Student: The target is a DUF559 domain-containing protein from unclassified Planctomycetota.

Target sequence: MIKLLEQYLGSINESIYNKKRPRAEGTELITSVIQTFAKENQFGFEREVFLGLTRKTNDYKGLIDIIIIKPDGTRYAIEIDSSNKKWSLEKLIHAHNIGYVPVWIRWHTKIKIEIPKHINLINLIKGK

Starting nanobody, numbered sequentially: EVQLVESGGGLVQAGGSLRLSCVASGIILEDKILAWYRQPPGNERDWVATIVLDVTAYADSVKGRFTVSRDNAKNTLYLQMNSLEPEDTATYYCWDFSRQIWGQGTLVTVSS

Structure prediction before any mutation:
């Protein structure tokens, strides 16, 4: 699953590395590619999914950007970030602990934080 | 057999407009990762625009002047090109990611 998804995301490498692109447009394009990937492979696709983790500082529900569900029942939790967001990694650690395969998709800025054990990285950063 | 066929190219004066079409056969374009590329004379093929579902992206050199769209009923990908400049002179190709196929290209010549 992860290697094939990375190939799909490669189709937009030039699209997401335009330095004048608003970051919201890049995230939207990446999301659309993942949705197309899920449809073409007959995977389940859900957005903005609560997996039970609330943020301690403000009680906001931690929403996972994308859930992919394979026909065999394997579930993937995917976070898409243009920066080093520790909160996304906390959500992915939680997803792993409850049986999801955690995936972190990074683009735009360099990774400058430690990536927790078991989190699968898809690195789209130019010049990496 | 899968084919992509571009049309709508031609000679146009700077500041003019053209609409390119890419008609597909043997593949349904709905829900595909599709792009336009262009190859200026004597140069490498450059990315122009991408459409995935309803989300679009553009190269800096064409942003604000070009619009990519898809008509699912006609199984056709479009590129609307406005405010054309001599630097837009190229052969334009449509491309489909899933089958890794290109069209034959349509030549656009922008005179000063």
């Amino acid at each position: 699953m992860i290697k094939l998804l990375e190939q799909y995301l490669g189709s937009i490498n030039e699209s997401i590395y335009n330095k004048k692109r608003p970051r919201a447009e890049g995230t939207e394009l990446i999301t659309s590619v993942i949705q197309t990937f899920a449809k073409e492979n007959q995977f389940g696709f859900e957005r903005e999914v609560f997996l039970g983790l609330t943020r301690k500082t403000n009680d906001y529900k931690g929403l996972i950007d994308i859930i992919i569900i394979k026909p065999d029942g394997t579930r993937y939790a995917i976070e898409i970030d243009s920066s080093n967001k520790k909160w996304s990694l906390e959500k992915l650690i939680h997803a792993h602990n409850i049986g999801y395969v955690p995936v972190w998709i990074r683009w735009h800025t360099k990774i400058k934080i430690e990536i927790p054990k078991h989190i699968n990285l898809i690195n789209l950063i130019k010049g990496k | 057999e899968v084919q992509l066929v571009e049309s709508g190219g031609g000679l146009v004066q700077a500041g003019g407009s053209l609409r390119l079409s890419c008609v597909a056969s043997g593949i349904i374009l709905e829900d595909k990762i599709l792009a336009w590329y262009r190859q200026p004379p004597g140069n490498e093929r450059d990315w122009v625009a991408t459409i995935v579902l309803d989300v679009t992206a553009y190269a800096d050199s064409v942003k604000g002047r070009f619009t990519v769209s898809r008509d699912n009923a006609k199984n056709t990908l479009y590129l609307q090109m406005n405010s054309l400049e001599p630097e837009d002179t190229a052969t334009y190709y449509c491309w489909d990611f899933s089958r890794q196929i290109w069209g034959q290209g349509t030549l656009v010549t922008v005179s000063s």

Tutor: All structures and outcomes here come from computed predictions, not from measurements.

Student: The first step is F97V+S98L, in the binder's CDR3. F97 rests against the target's Q7, Y8 and S11, while S98 only grazes its E40. Would this variant be predicted to bind less well than the starting design?

Tutor: Yes, much weaker binding is predicted, and no reliable pose emerges. Losing the aromatic ring could hurt, as could placing a greasy leucine beside a carboxylate, but this pair can't separate the effects. The starting sequence remains our working design.

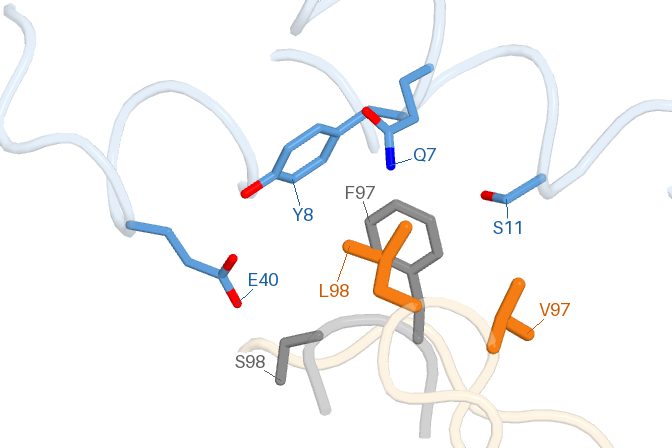
F97V+S98L near the target's Q7, Y8, S11 and E40, with old side chains gray, new ones orange and target residues blue. The close-ups each come from a single predicted structure, whose polar contacts are dashed; the text counts only contacts that most of the models share.

Student: V52 in CDR2 nestles against the target's helical L29, S32 and V33. With V52Y, does the binder become less sticky?

Tutor: Yes, far less sticky in the prediction, with no dependable placement on the target. Valine probably fits a tight, largely nonpolar space that can't hold a tyrosine ring. We keep V52.

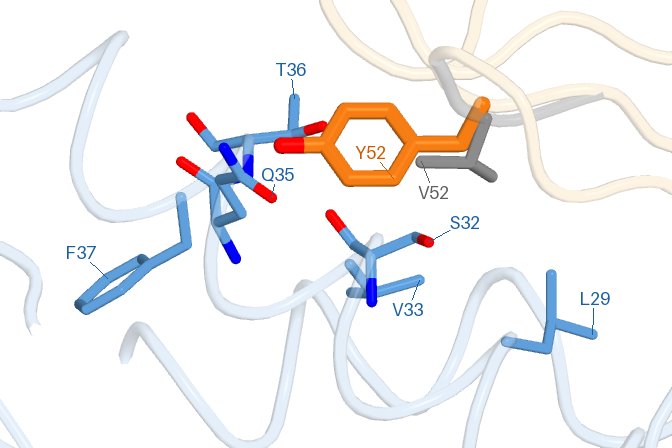
V52Y laid onto the earlier pose, near the target's L29, S32, V33 and T36.

Student: I33 in CDR1 contacts the target's Y8, V33 and T36. How does I33V affect predicted affinity?

Tutor: Predicted affinity drops sharply, and the binder has no clear pose. Valine is only one carbon smaller, which suggests that isoleucine's full reach is needed to meet this patch. I33 stays.

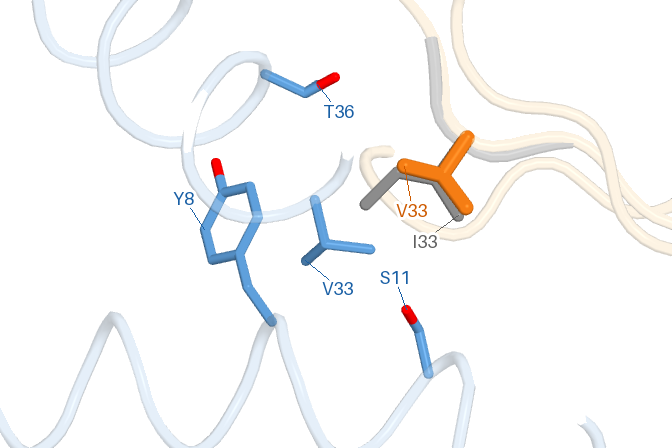
I33V laid onto the earlier pose, beside the target's Y8, S11, V33 and T36.

Student: I33H puts a ring in that same spot, against the target's Y8, V33 and T36. Is binding better, or not?

Tutor: It's predicted to be much worse, again without a trustworthy complex. Histidine is flat and polar. Taken with valine, that suggests the site wants both the shape and the oiliness of isoleucine, which we retain.

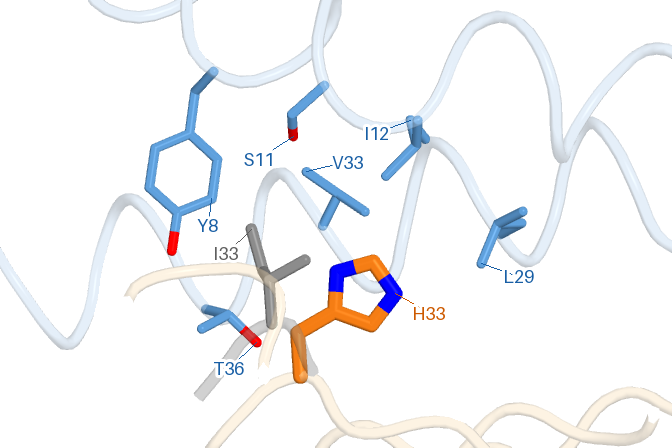
I33H among the target's Y8, I12, L29, V33 and T36.

Student: L53 in CDR2 lies against the target's S32 and Q35. If we introduce L53R, should we expect improvement?

Tutor: Yes, improvement is expected. Arginine keeps those contacts and adds a hydrogen bond to Q35. Elsewhere, the binder's D31 backbone gains a hydrogen bond to the target's T36, and its S98 gains one to E40. A long side chain with a polar tip probably suits this polar stretch of helix better than leucine does. L53R enters the working design.

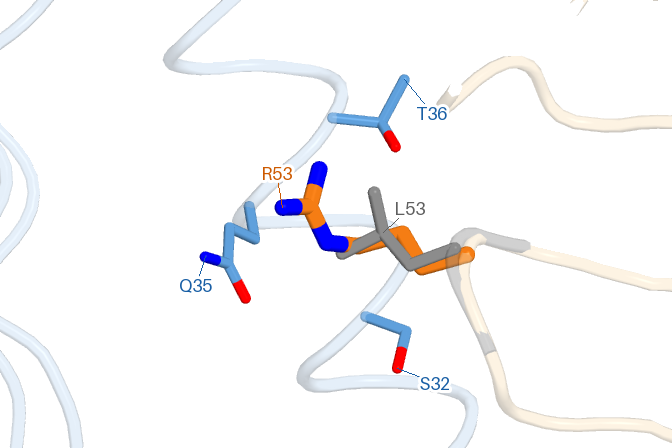
L53R beside the target's S32, Q35 and T36.

Student: Next is F97V alone, replacing the ring that meets the target's Q7, Y8 and S11. What consequence does it have?

Tutor: Modelled binding becomes much weaker, with no convincing pose. So this mutation is damaging even without S98L. Valine likely covers too little of the helix around Y8, and F97 stays.

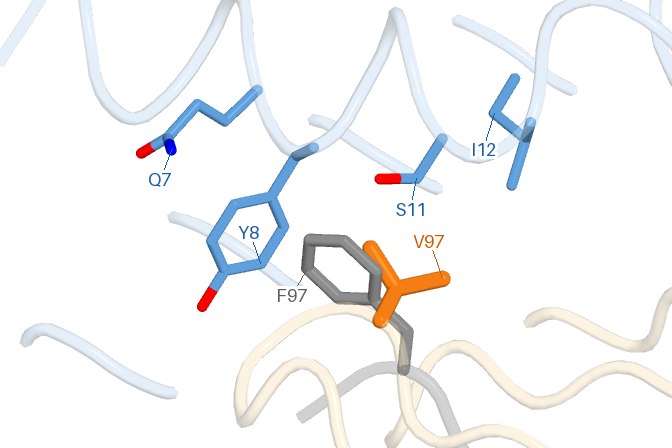
F97V near the target's Q7, Y8, S11 and I12.

Student: T50 in CDR2 hydrogen-bonds to the target's S15 in the starting design, but now only brushes I12 and S15. Would T50I be expected to bind less well than the working design?

Tutor: Yes, weaker binding is predicted. Isoleucine does settle against the target's I12, but the binder's R53 loses its packing with S32 and sits near the target's K39, another positive charge. The extra bulk may shift the binder enough to cost more than the new hydrophobic contact earns. We keep T50.

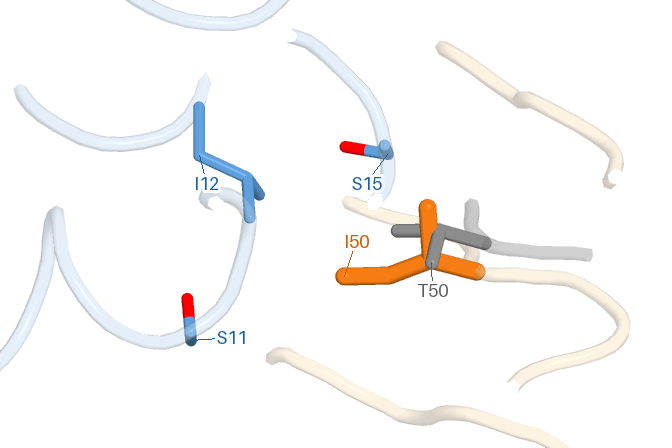
T50I beside the target's S11, I12 and S15.

Student: With F97T, where the phenyl ring lies along the target's Q7, Y8 and S11, does the binder become less sticky?

Tutor: Yes, it's predicted to be far less sticky, and its position is uncertain. Threonine offers a hydroxyl to polar neighbours, but is about as short as valine and presumably leaves the same gap. The working design is unchanged.

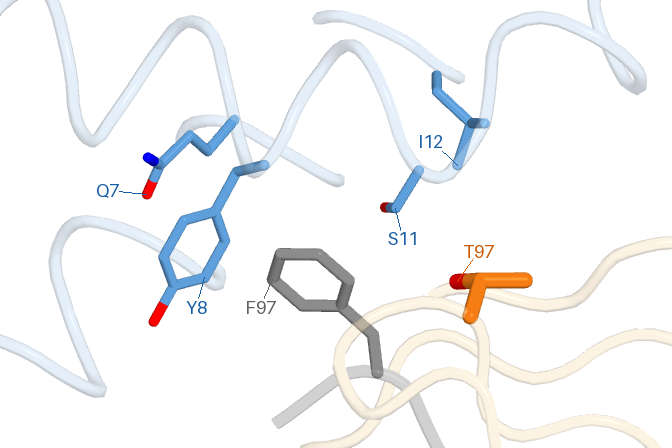
F97T near the target's Q7, Y8, S11 and I12.

Student: Evaluate V52L+F97Y. The binder's V52 touches the target's L29, S32 and V33, and its F97 touches Q7, Y8 and S11.

Tutor: Computed affinity decreases steeply, leaving no credible pose. Both mutations look conservative, yet each enlarges a side chain at the interface. Leucine may crowd its site, or tyrosine's hydroxyl may lack room or a partner. We can't tell which, and neither is kept.

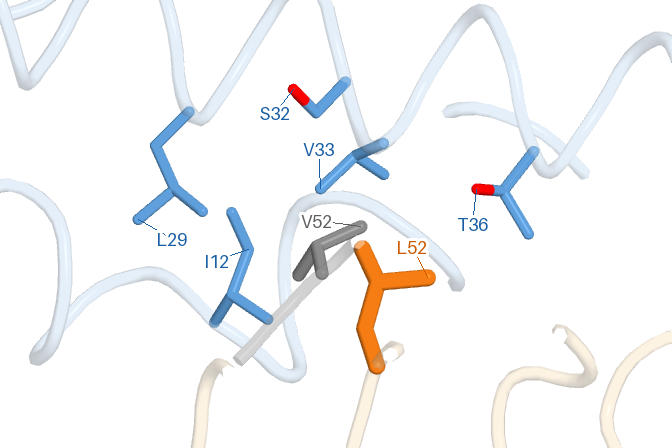
V52L amid the target's I12, L29, S32, V33 and T36.

Student: V55 in CDR2 sits against the target's E28, L29 and S32. Is binding better after V55Y, or not?

Tutor: No, the prediction is far worse, and no definite binding arrangement appears. The loop probably runs too close to this helix to accommodate a large ring. The mutation is dropped.

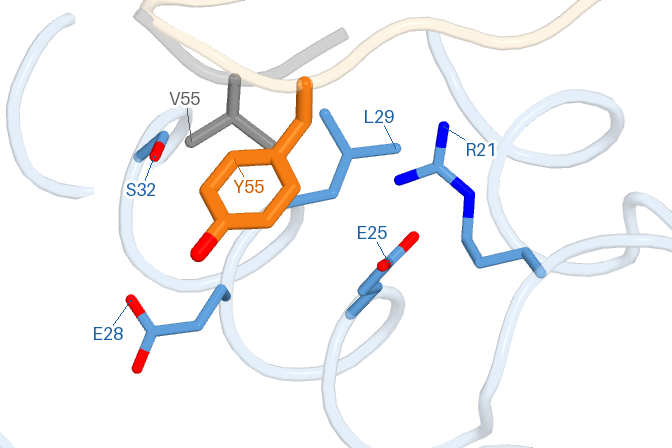
V55Y near the target's R21, E25, E28, L29 and S32.

Student: F97L+S98G changes the ring against the target's Q7, Y8 and S11, and the serine hydrogen-bonded to its E40. Should we expect improvement?

Tutor: No, expect a large decline, with no reliable pose. Leucine lacks the flat aromatic face, while glycine removes the hydroxyl and may loosen CDR3. Either could contribute, and both original residues stay.

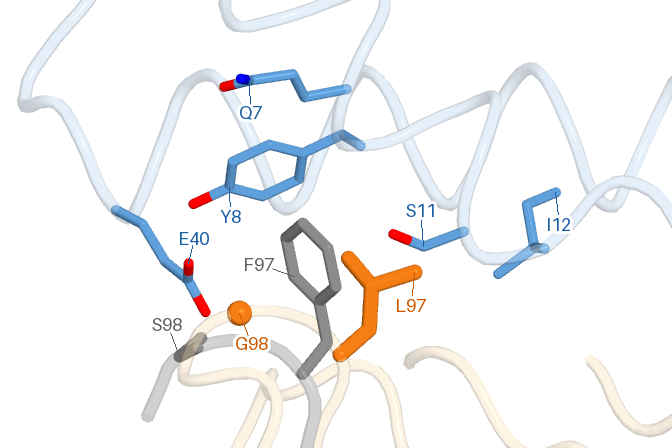
F97L+S98G near the target's Q7, Y8, S11, I12 and E40.

Student: What consequence does F97H have? It presents a different ring to the target's Q7, Y8 and S11.

Tutor: Predicted binding becomes much weaker, and the complex is poorly defined. Histidine is smaller and more polar than phenylalanine, so flatness alone seems insufficient. F97 remains.

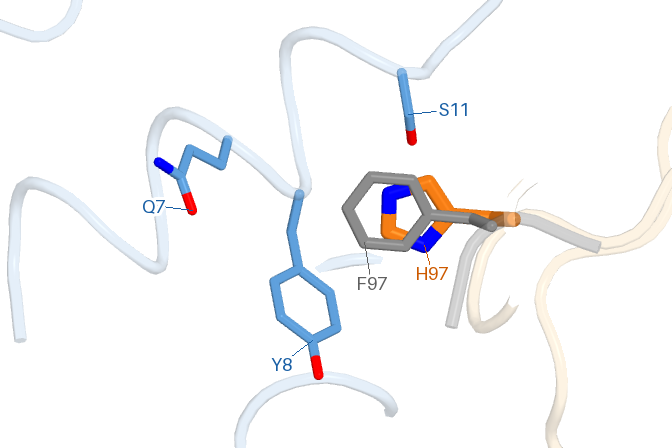
F97H beside the target's Q7, Y8 and S11.

Student: Now V55A+R99G. V55 contacts the target's E28, L29 and S32, whereas R99 in CDR3 has no consistent partner on the target. Would this variant be predicted to bind less well than the working design?

Tutor: No, better binding is predicted. Alanine still meets E28 and L29 but gives up S32, and glycine makes no lasting contact either. A smaller residue at 55 may let CDR2 sit more comfortably, or glycine may ease the CDR3 backbone. The contacts don't settle which matters, and both mutations join the working design.

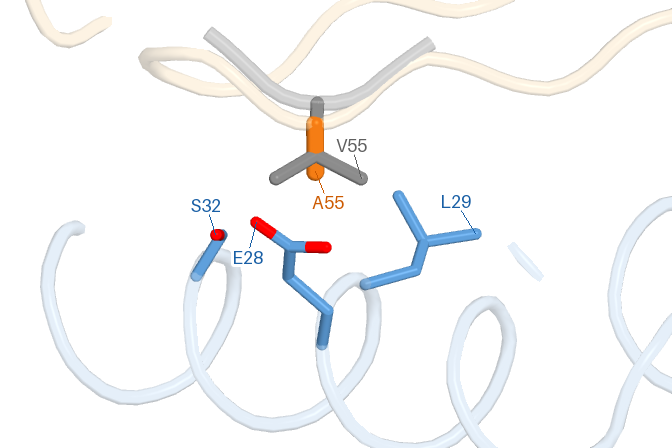
V55A beside the target's E28, L29 and S32.

Student: A55 now touches the target's E28 and L29, and S98 hydrogen-bonds to its E40. With A55V+S98D, does the binder become less sticky?

Tutor: Yes, far less sticky by prediction, with no dependable pose. Valine at 55 is compatible with predicted binding in earlier designs, so I suspect the aspartate, which would bring a negative charge up to E40. That's an inference, since S98D isn't tested alone. Neither mutation is kept.

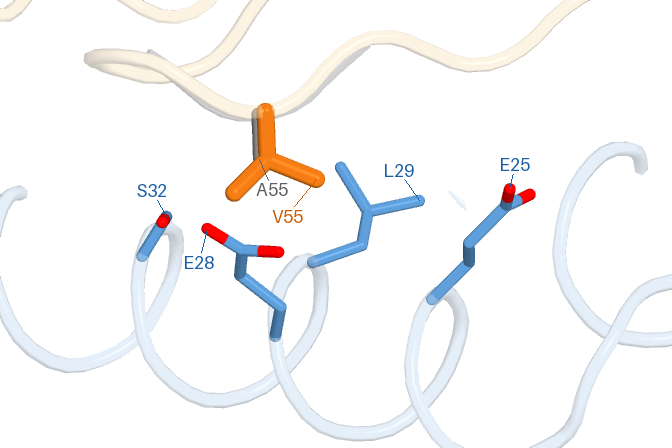
A55V laid onto the earlier pose, near the target's E25, E28, L29 and S32.

Student: Evaluate A55I+S98T, again changing the alanine against the target's E28 and L29 and the serine bonded to its E40.

Tutor: Predicted affinity decreases. Isoleucine still touches E28 and L29, threonine keeps the hydrogen bond and also presses against E40, and the binder's W95 gains contact with the target's S11. Those contacts don't explain the decline, though added bulk at either position might strain the fit. We retain A55 and S98.

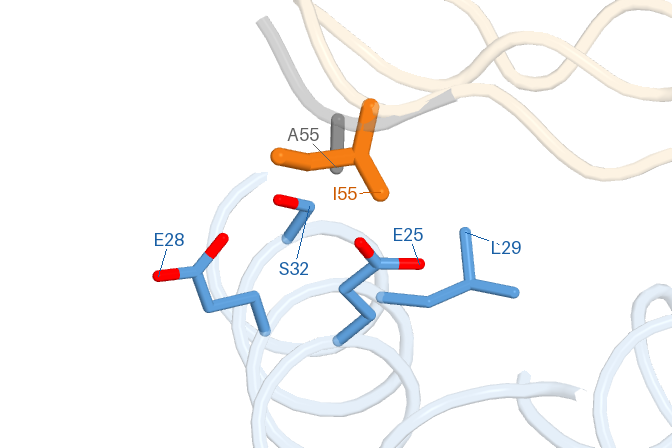
A55I near the target's E25, E28, L29 and S32.

Student: Is binding better after F97I, which offers the target's Q7, Y8 and S11 a branched hydrocarbon in place of the ring?

Tutor: No, it's modelled as much worse, without a convincing pose. Isoleucine is strongly hydrophobic, so oiliness alone apparently can't replace phenylalanine's broad face. The working design stands.

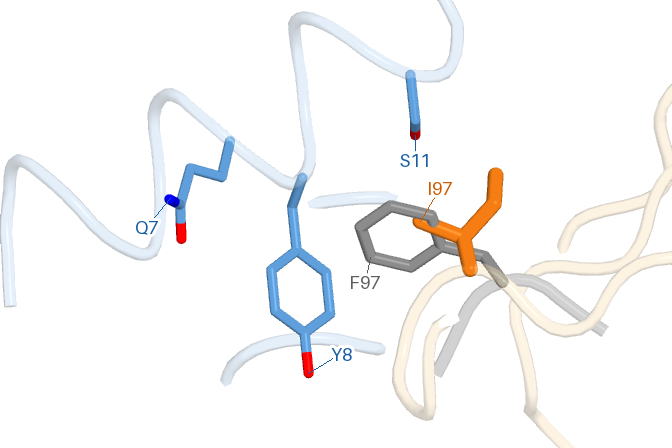
F97I beside the target's Q7, Y8 and S11.

Student: R53 lies against the target's S32 and Q35, hydrogen-bonding to the latter, and F97 meets Q7, Y8 and S11. If we introduce R53N+F97L, should we expect improvement?

Tutor: No, expect a steep decline, with no trustworthy complex. Asparagine can form hydrogen bonds but may be too short to reach Q35. With the ring at 97 also gone, we can't assign it a share of the loss. Both mutations are discarded.

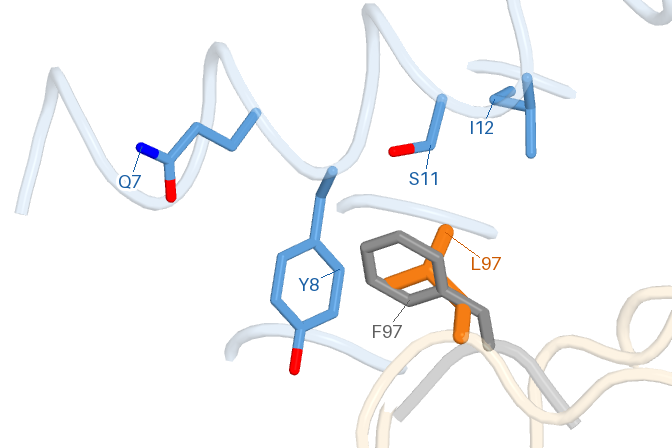
F97L near the target's Q7, Y8, S11 and I12.

Student: What consequence does F97L have by itself, at that contact with the target's Q7, Y8 and S11?

Tutor: Computed binding becomes much weaker, and again no clear pose forms. Like isoleucine, leucine probably can't reproduce the ring's fit. It could account for the losses in both pairs containing it, so those say little about S98G or R53N. We keep F97.

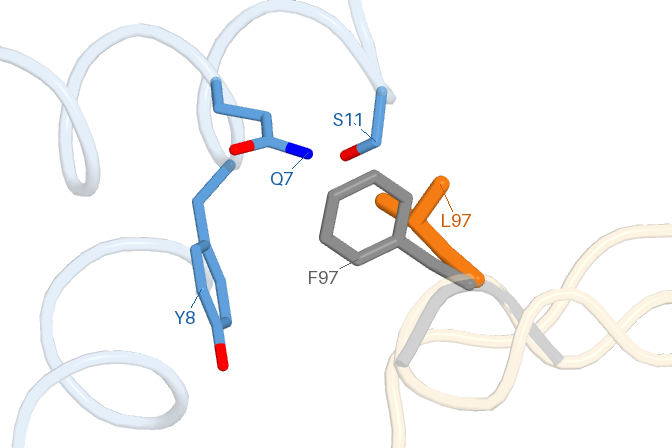
F97L laid onto the earlier pose, beside the target's Q7, Y8 and S11.

Student: Y58 in CDR2 makes only glancing contact with R21, in a loop of the target. Would Y58L be expected to bind less well than the working design?

Tutor: No, better binding is expected. Leucine also just skims R21, so direct contacts don't explain the gain. It may subtly alter how CDR2 is supported. Y58L is carried forward.

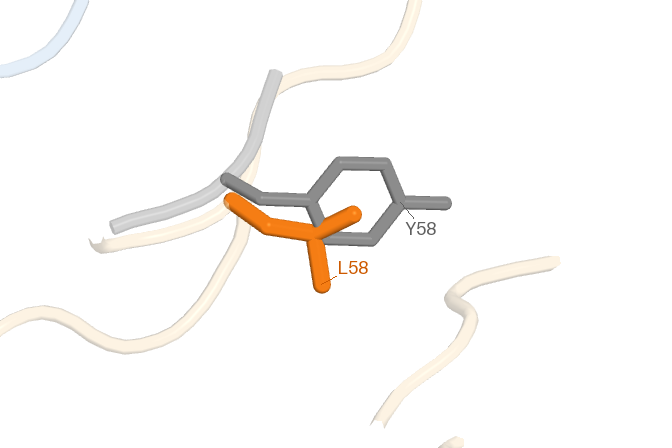
Y58L, with no target residue close enough to be drawn.

Student: Which design comes out best overall?

Tutor: The one carrying L53R+V55A+Y58L+R99G. It's predicted to bind far better than the starting nanobody, with a confidently modelled interface.

Final sequence: EVQLVESGGGLVQAGGSLRLSCVASGIILEDKILAWYRQPPGNERDWVATIVRDATALADSVKGRFTVSRDNAKNTLYLQMNSLEPEDTATYYCWDFSGQIWGQGTLVTVSS

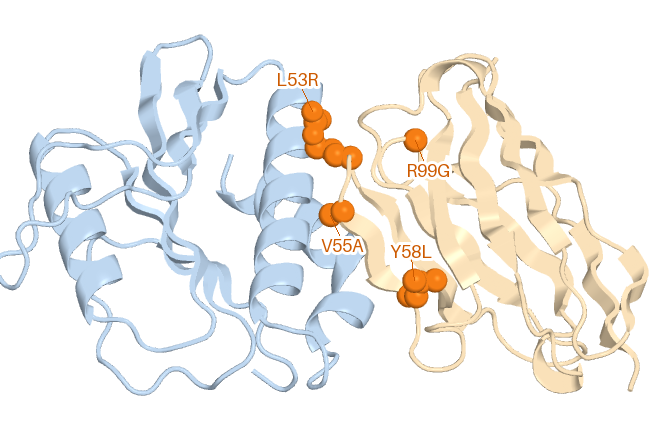
The whole final complex, with the target pale blue, the binder pale orange and side chains that differ from the start as orange spheres.

Student: So what does this target want from a binder?

Tutor: The predictions favor a closely fitted hydrophobic core against its helices. That means phenylalanine at binder position 97 against the target's Y8 and S11, isoleucine at 33 against Y8, V33 and T36, and a compact valine at 52 against L29, S32 and V33. Every variant that changes one of these fares far worse in the predictions.

Around that core, they favor polar partners. The binder's R53 hydrogen-bonds to the target's Q35, and its S98 to E40. The binder's D31 and K32 form salt bridges with K39 and E40 respectively, and D31's backbone bonds to T36. In the framework, W47 covers the target's E14 and S15, and D60 bonds to N18. D31, K32, W47 and D60 are never mutated, so their importance is untested.

The predictions also favor modest side chains near the core, with threonine at 50 and alanine at 55, although alanine's benefit can't be separated from that of G99. Leucine is preferred to tyrosine at 58, for reasons that remain unclear. They argue against shrinking the side chains at 33 or 97 or making them polar, against large rings at 52 or 55, and probably against a negative charge facing the target's E40.